Biochemist: The target is a thioredoxin domain-containing protein from Mycoplasmopsis, possibly a single domain of it: MKEVIWKEIEPIIYNEHNKDTIYFLEFISKWNQEWKVMNKIIQKVEEYFKNNNKVVFLQIDADESSLFNNLNSNFEVIRIPTHIIMVNKKIIFKGYDNYPKEIFIDVITNILN

The starting binder is an antibody Fv: VH: QVQLQQSGPELVRPGASVKMSCKASGYDISIYFMHWVKQRPGQALEWIGMIQELIGSITLNQKFRGKATLNVDKSSNTAYMQLSSLTSEDSAVYYCARHSMGSAYWGQGTTLTVSS VL: DIQMTQSPASLSASVGETVTITCRASENVNNQLTWYQQKQGKSPQLLVYNANNLAEGVPSRFSGSGSGTQFSLKINSLQPEDFGGYFCQHTGKKPWTFGGGTKLEVK

Modelled complex:
């Protein structure tokens, strides 16, 4: 999963040229190890979609981005990790739990098909 | 252990409506897609649609638009399907299923008989 | 809608024989093809997903193959418990249609 700087990727995600791209955003922290369990699960989801260039997986540091507990953010990053699936500037999925890989696969597949 | 328990058989008159249930145990019904399927003897199964409460997603086969209505009640961990304006063509076994990549759990079926 | 054509509709075989059931899609569904077994009076059970992956607990005598529009389910060395109904379903472009089914009967 590619680690990115939020300020650099945000204008790309909201660009009209990318309106059909599905973004999976994983918010993590350098000081919290709980996200590492889900990182393995998300790697399997990423592998499932590896041949589909319309599905993009991004890892974002919640502290460095200033998105953790940010009341001005629609992502509501209040726990680590936070899972976001979005397309066309809309959040489709927002979750904080240890989900099985098929939850993410099913949501993304429903958007694609 | 995941289980889907469907409501019992229904005998109804044409023009009526029926609401059948699918109670989930062993998981949170709101986070997986719940599918509904129609089975008539001698015919291929028909996908009616699916619902997932977590993201507010409802998708129906266009054949069943205006016929079927899907709902989930998280507090009772139960999915519902209502069929309206019943005809003899609606007589079938109806299944709920939690279908994901690599796994499927089906209810036992609800038999609907529409007496003509 | 994508039409699924399943053949044969009925098949007689003896224990120990090998049988093959086929599904053809009217449009490309990539590998998004599922096989189910259904015993009379029972709900369906998953056998194969994504064309060639066995579901958990399914015996290795079952195998799926194919992609695009042509798919097969093969059952090697039939056992008594294998007799019953079989059908495919695609999960490509919605609606997710089913094949007409195959009734596998003991000869």
């Amino acid at each position: 999963m590619k680690e990115v700087i939020w300020k650099e990727i945000e204008p790309i995600i909201y660009n009209e040229h990318n309106k059909d791209t599905i973004y999976f955003l994983e918010f993590i922290s350098k000081w919290n190890q709980e996200w590492k369990v889900m990182n393995k699960i998300i790697q399997k989801v990423e592998e499932y979609f590896k041949n589909n260039n319309k599905v993009v997986f991004l890892q974002i540091d919640a502290d460095e981005s200033s998105l953790f507990n940010n009341l001005n953010s629609n992502f509501e990053v209040i726990r680590i990790p936070t899972h976001i699936i979005m397309v066309n500037k809309k959040i489709i999925f927002k979750g904080y739990d240890n989900y099985p890989k098929e939850i993410f696969i099913d949501v993304i597949t429903n958007i694609l098909n | 252990q995941v289980q889907l328990q469907q409501s019992g058989p229904e005998l109804v008159r044409p023009g009526a409506s029926v609401k059948m249930s699918c109670k989930a145990s062993g998981y949170d019904i709101s986070i997986y897609f719940m599918h509904w399927v129609k089975q008539r003897p001698g015919q291929a199964l028909e996908w009616i649609g699916m619902i997932q409460e977590l993201i507010g997603s409802i998708t129906l086969n266009q054949k069943f638009r205006g016929k079927a209505t899907l709902n989930v009640d998280k507090s009772s961990n139960t999915a519902y399907m209502q069929l309206s304006s019943l005809t003899s063509e609606d007589s079938a076994v109806y299944y709920c299923a939690r279908h994901s990549m690599g796994s499927a759990y089906w209810g036992q079926g609800t038999t609907l008989t529409v007496s003509s | 809608d994508i039409q699924m054509t399943q053949s044969p509709a009925s098949l007689s075989a003896s224990v120990g024989e090998t049988v093959t059931i086929t599904c053809r899609a009217s449009e490309n569904v990539n590998n998004q093809l599922t096989w189910y077994q259904q015993k009379q009076g029972k709900s369906p059970q998953l056998l194969v997903y994504n064309a060639n992956n066995l579901a958990e607990g399914v015996p290795s005598r079952f195998s799926g193959s194919g992609s695009g529009t042509q798919f097969s389910l093969k059952i090697n060395s039939l056992q008594p418990e294998d007799f019953g109904g079989y059908f495919c379903q695609h999960t490509g472009k919605k609606p997710w249609t089913f094949g007409g089914g195959t009734k596998l009967e003991v000869k």

Where do they meet?

Structural biologist: All structures and binding effects here are computed predictions, not measurements. HC and LC mark the antibody's heavy and light chains, each numbered sequentially rather than by an antibody scheme.

The site centres on a target helix carrying E102, I103, I105, D106, V107 and N110, with Y48, the strand residue F93 and the loop residue N113 nearby. The HC loops cover the helix and reach F93, while LC CDR3 meets N110 and N113. Each step edits the baseline, meaning the best design so far.

Biochemist: What does HC Y32R do in CDR1?

Structural biologist: It is predicted to be severely damaging. The tyrosine rests against target I103, and with arginine no reliable binding pose emerges. A flexible, charged side chain is probably a poor substitute for a ring on that hydrophobic surface. The baseline stands.

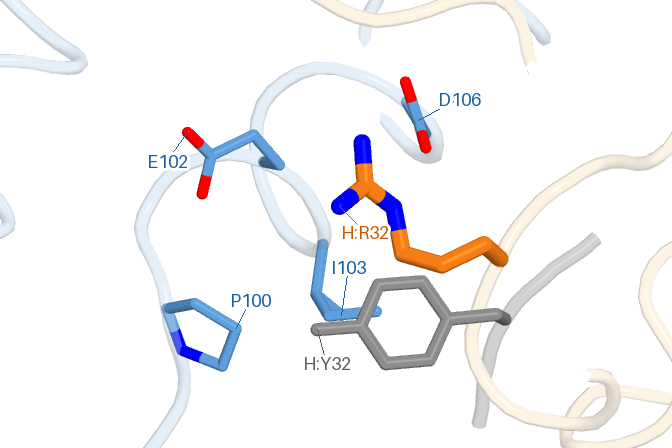
HC Y32R is shown with the old side chain in gray, the new one in orange, and target P100, E102, I103 and D106 in blue. Each close-up shows one of several predicted models, with close polar atoms joined by dashes; the discussion ignores those that don't recur across predictions.

Biochemist: And HC H99R, in CDR3?

Structural biologist: Predicted affinity increases, and the edit is kept. Both histidine and arginine only graze target D106, but the backbone of HC M101 gains a hydrogen bond to that aspartate. The benefit may be indirect, through the way the loop sits.

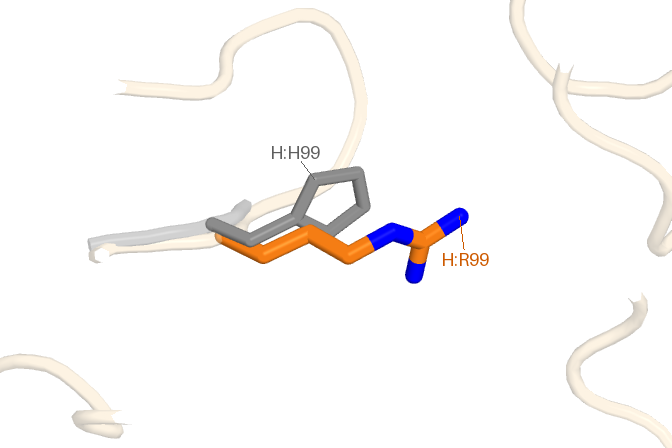
HC H99R is shown with no target residue close enough to draw.

Biochemist: What about LC K94S, in that chain's CDR3?

Structural biologist: It is predicted to diminish binding sharply, so lysine stays. The lysine hydrogen-bonds to the side chain of target N110 and the backbones of N110 and N113, and also lies against N113. The serine variant cannot be placed with confidence. Serine is probably too short to reach those partners.

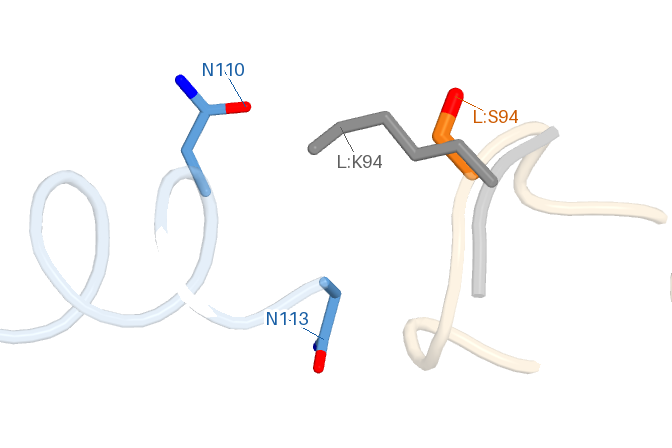
LC K94S is laid onto the earlier design's pose, beside target N110 and N113.

Biochemist: How does HC R99K fare?

Structural biologist: It is predicted to be advantageous and becomes the baseline. Lysine keeps the positive charge and, like arginine, makes only marginal contact with target D106. The contacts don't explain the gain.

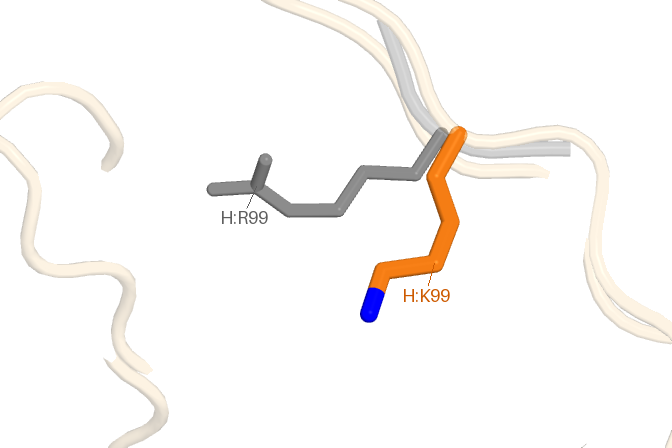
HC R99K appears without target residues, none being near enough.

Biochemist: What happens with LC T91Q, in CDR3?

Structural biologist: It is predicted to be tolerated, with essentially no change, and is not carried forward. Either residue hydrogen-bonds to target N113 through its own backbone, which may be why the swap matters little.

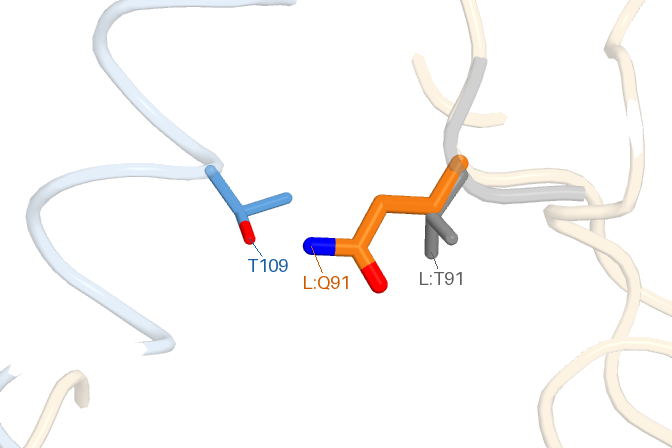
LC T91Q is shown beside target T109.

Biochemist: And LC K94L?

Structural biologist: Predicted affinity decreases steeply, and the baseline holds. Here the lysine hydrogen-bonds to both the backbone and side chain of target N110, whereas leucine yields no dependable complex. Its hydrocarbon side chain cannot donate hydrogen bonds. Together with serine, this suggests the position needs both reach and a donor at the tip.

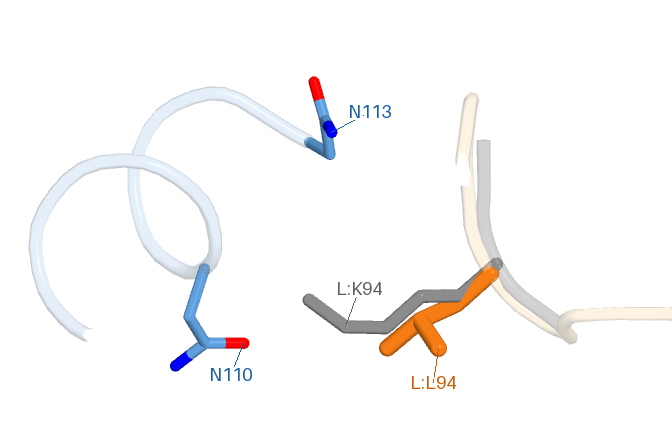
LC K94L is overlaid on the earlier design's pose, with target N110 and N113.

Biochemist: What does HC I55L do in CDR2?

Structural biologist: It is predicted to diminish binding, so isoleucine remains. Isoleucine touches target I92 and F93 on the strand and V107 on the helix. Leucine keeps F93 and V107 but misses I92. Elsewhere, HC Y32 loses the hydrogen bond and packing it has with target E102 in this baseline. Since isoleucine and leucine are the same size, their branching probably determines the fit.

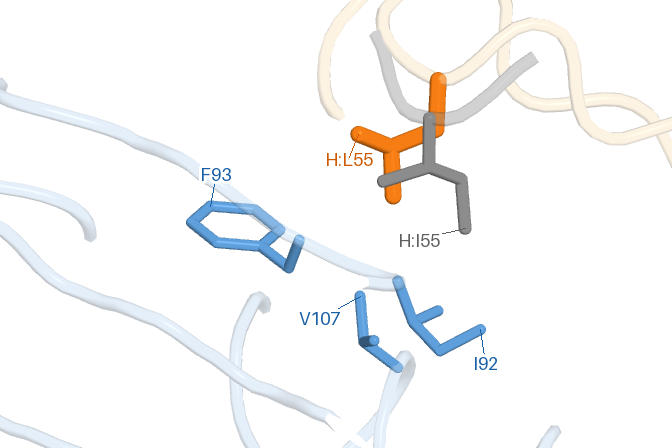
HC I55L is shown with target I92, F93 and V107.

Biochemist: How about HC Y32I?

Structural biologist: This step is predicted to be highly damaging and is dropped. Tyrosine lies against target E102 and I103 and hydrogen-bonds to E102, while the isoleucine variant has no well-defined pose. Hydrophobicity alone seems insufficient without tyrosine's long, flat ring or its hydroxyl.

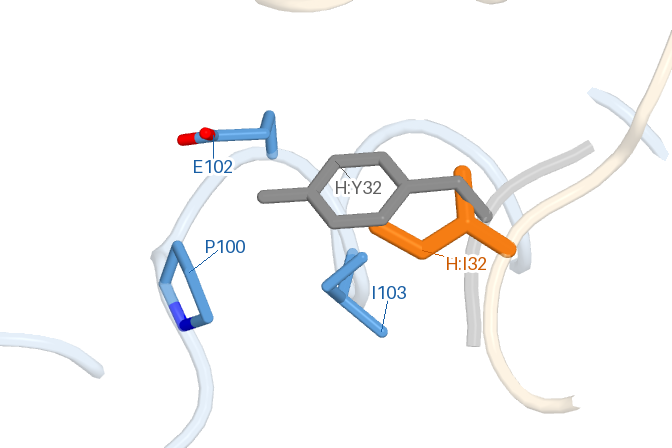
HC Y32I is laid onto the earlier design's pose, near target P100, E102 and I103.

Biochemist: What comes of HC Q52M, in CDR2?

Structural biologist: It is predicted to boost binding and joins the baseline. Glutamine hardly reaches target V107, whereas methionine settles against it. A nonpolar chain of similar length plausibly suits valine better than an amide does. The gain comes even though HC I31 loses its contact with target I103.

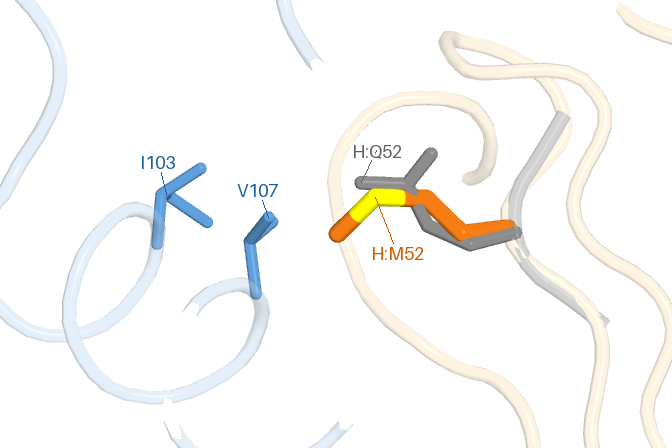
HC Q52M is shown with target I103 and V107.

Biochemist: And HC L54F, in the same loop?

Structural biologist: Predicted affinity increases, so phenylalanine is carried forward. Both residues press against target F93. An aromatic ring may offer that phenylalanine a broader surface, although the unchanged contact partner leaves the reason open.

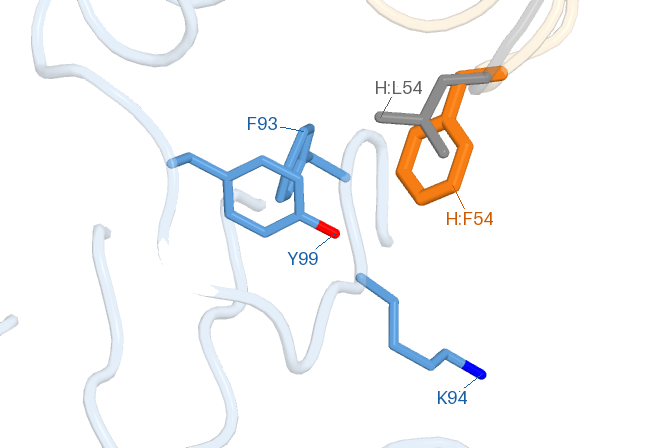
HC L54F is shown with target F93, K94 and Y99.

Biochemist: What about LC N50W, in that chain's CDR2?

Structural biologist: It is predicted to diminish binding greatly, and asparagine stays. The asparagine hydrogen-bonds to target Y48, while tryptophan simply leans on it. Bulky packing apparently cannot replace that small polar contact.

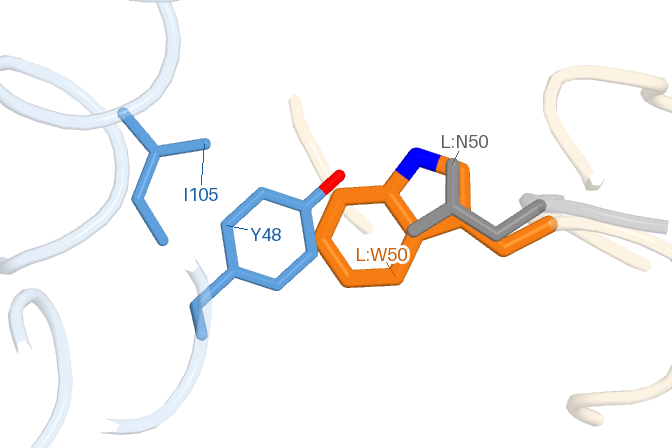
LC N50W is shown with target Y48 and I105.

Biochemist: What is the effect of HC Y32G?

Structural biologist: Predicted affinity decreases drastically, leaving the baseline as it is. Glycine removes the side chain that covers target I103, and no trustworthy pose remains. It may also loosen the loop, but loss of the tyrosine ring is what all three replacements share.

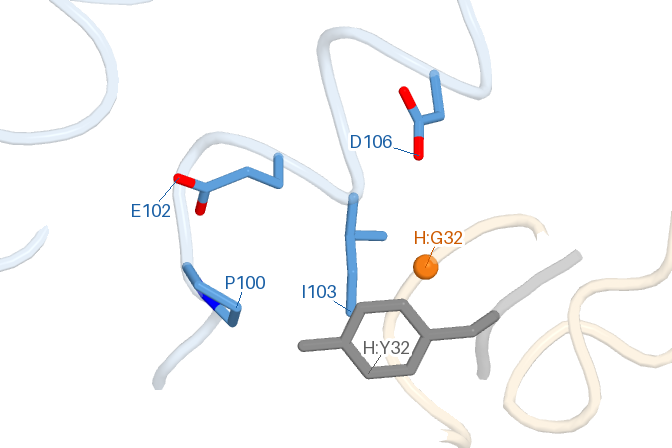
HC Y32G is shown with target P100, E102, I103 and D106.

Biochemist: How does HC M52Y fare?

Structural biologist: It is predicted to be very damaging and is set aside. Methionine fits against target V107, but with tyrosine the binding arrangement becomes uncertain. A large, rigid ring probably crowds a space to which methionine can adapt.

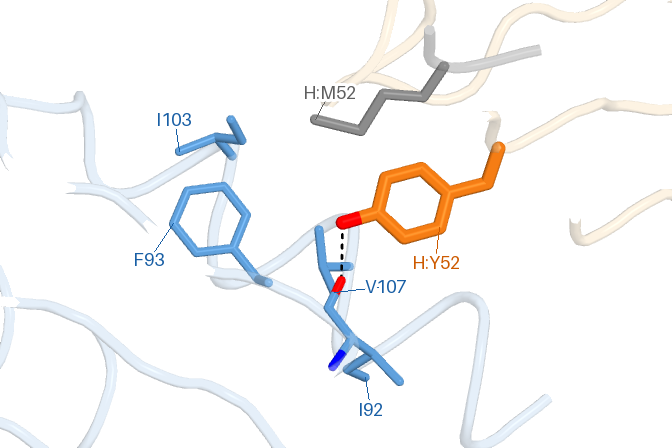
HC M52Y is shown with target I92, F93, I103 and V107.

Biochemist: And HC M52V?

Structural biologist: That is predicted to diminish binding strongly, so methionine is retained. Valine makes no consistent target contact, and HC F33 and HC I55 also lose their hold on target V107. Valine is nonpolar but likely too short, and its branching may disturb its neighbours.

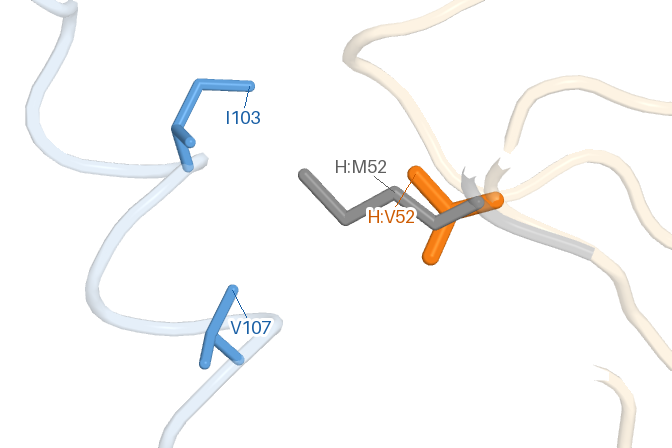
HC M52V is shown with target I103 and V107.

Biochemist: What happens with HC S100I, in CDR3?

Structural biologist: Predicted affinity decreases sharply, and the edit is discarded. Serine sits against target E102 and hydrogen-bonds to D106, while isoleucine gives no convincing pose. It removes the hydroxyl and probably forces hydrophobic bulk between two acidic residues.

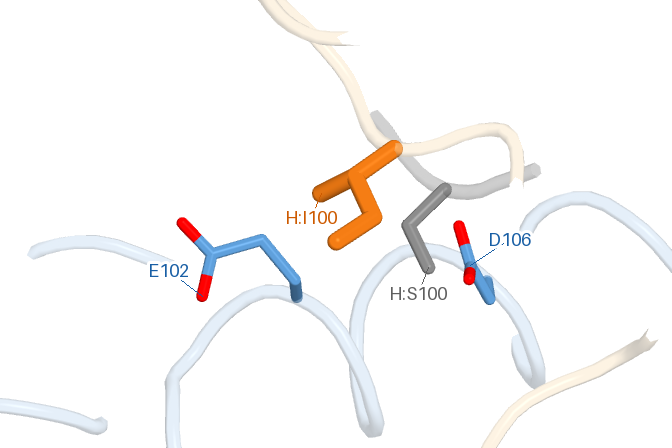
HC S100I is shown with target E102 and D106.

Biochemist: What does LC T91Q do on the present baseline?

Structural biologist: Again it is predicted to be tolerated, with no clear difference, and threonine stays. The backbone hydrogen bond to target N113 persists, consistent with a contact that either residue can support.

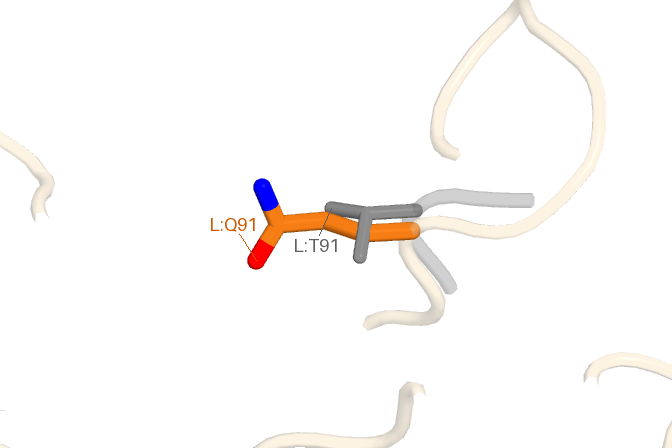
LC T91Q is shown with no target residue close enough to draw.

Biochemist: What about HC I55R?

Structural biologist: It is predicted to be severely damaging and is not kept. Isoleucine bridges target I92, F93 and V107, whereas the arginine variant cannot be positioned reliably. Burying a charge in that hydrophobic patch is likely costly.

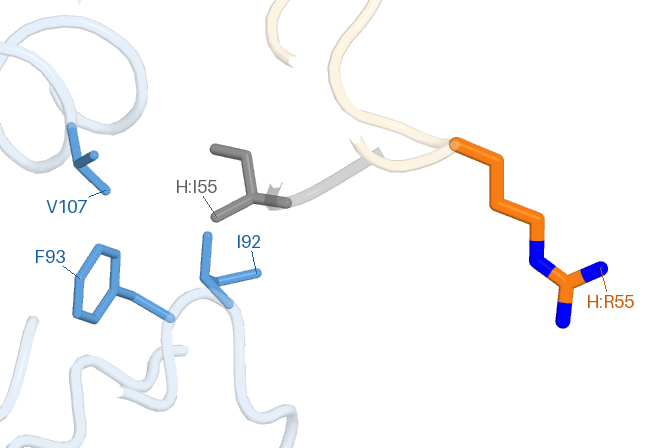
HC I55R is overlaid on the earlier design's pose, with target I92, F93 and V107.

Biochemist: Which design is best overall?

Structural biologist: The one carrying HC Q52M, HC L54F and HC H99K. Its predicted affinity is far above the start's, and its interface is modelled with confidence: VH: QVQLQQSGPELVRPGASVKMSCKASGYDISIYFMHWVKQRPGQALEWIGMIMEFIGSITLNQKFRGKATLNVDKSSNTAYMQLSSLTSEDSAVYYCARKSMGSAYWGQGTTLTVSS VL: DIQMTQSPASLSASVGETVTITCRASENVNNQLTWYQQKQGKSPQLLVYNANNLAEGVPSRFSGSGSGTQFSLKINSLQPEDFGGYFCQHTGKKPWTFGGGTKLEVK

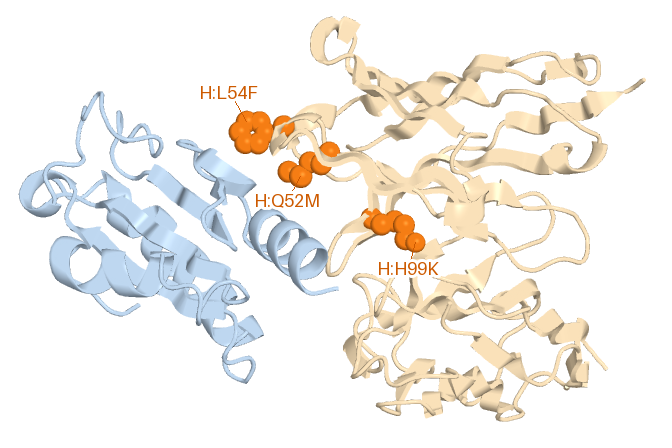
The whole final complex is shown with the target in pale blue, the binder in pale orange, and side chains that differ from the start as orange spheres.

Biochemist: So what does this target want from a binder?

Structural biologist: The predictions favor closely fitted nonpolar side chains over target I92, F93 and V107: methionine at HC 52, phenylalanine at HC 54 and isoleucine at HC 55. They also favor tyrosine at HC 32 over target I103. HC F33, M50 and M101 add packing along the helix, though no edit tests them.

The favored polar contacts are HC S100 to target D106, LC N50 to target Y48 and LC K94 to target N110. Lysine is preferred at HC 99 despite little direct contact, and LC 91 accepts threonine or glutamine. The predictions argue against charge on the hydrophobic patches, a short or bulky residue at HC 52, shortening LC K94, and trading side-chain hydrogen bonds for hydrophobic bulk.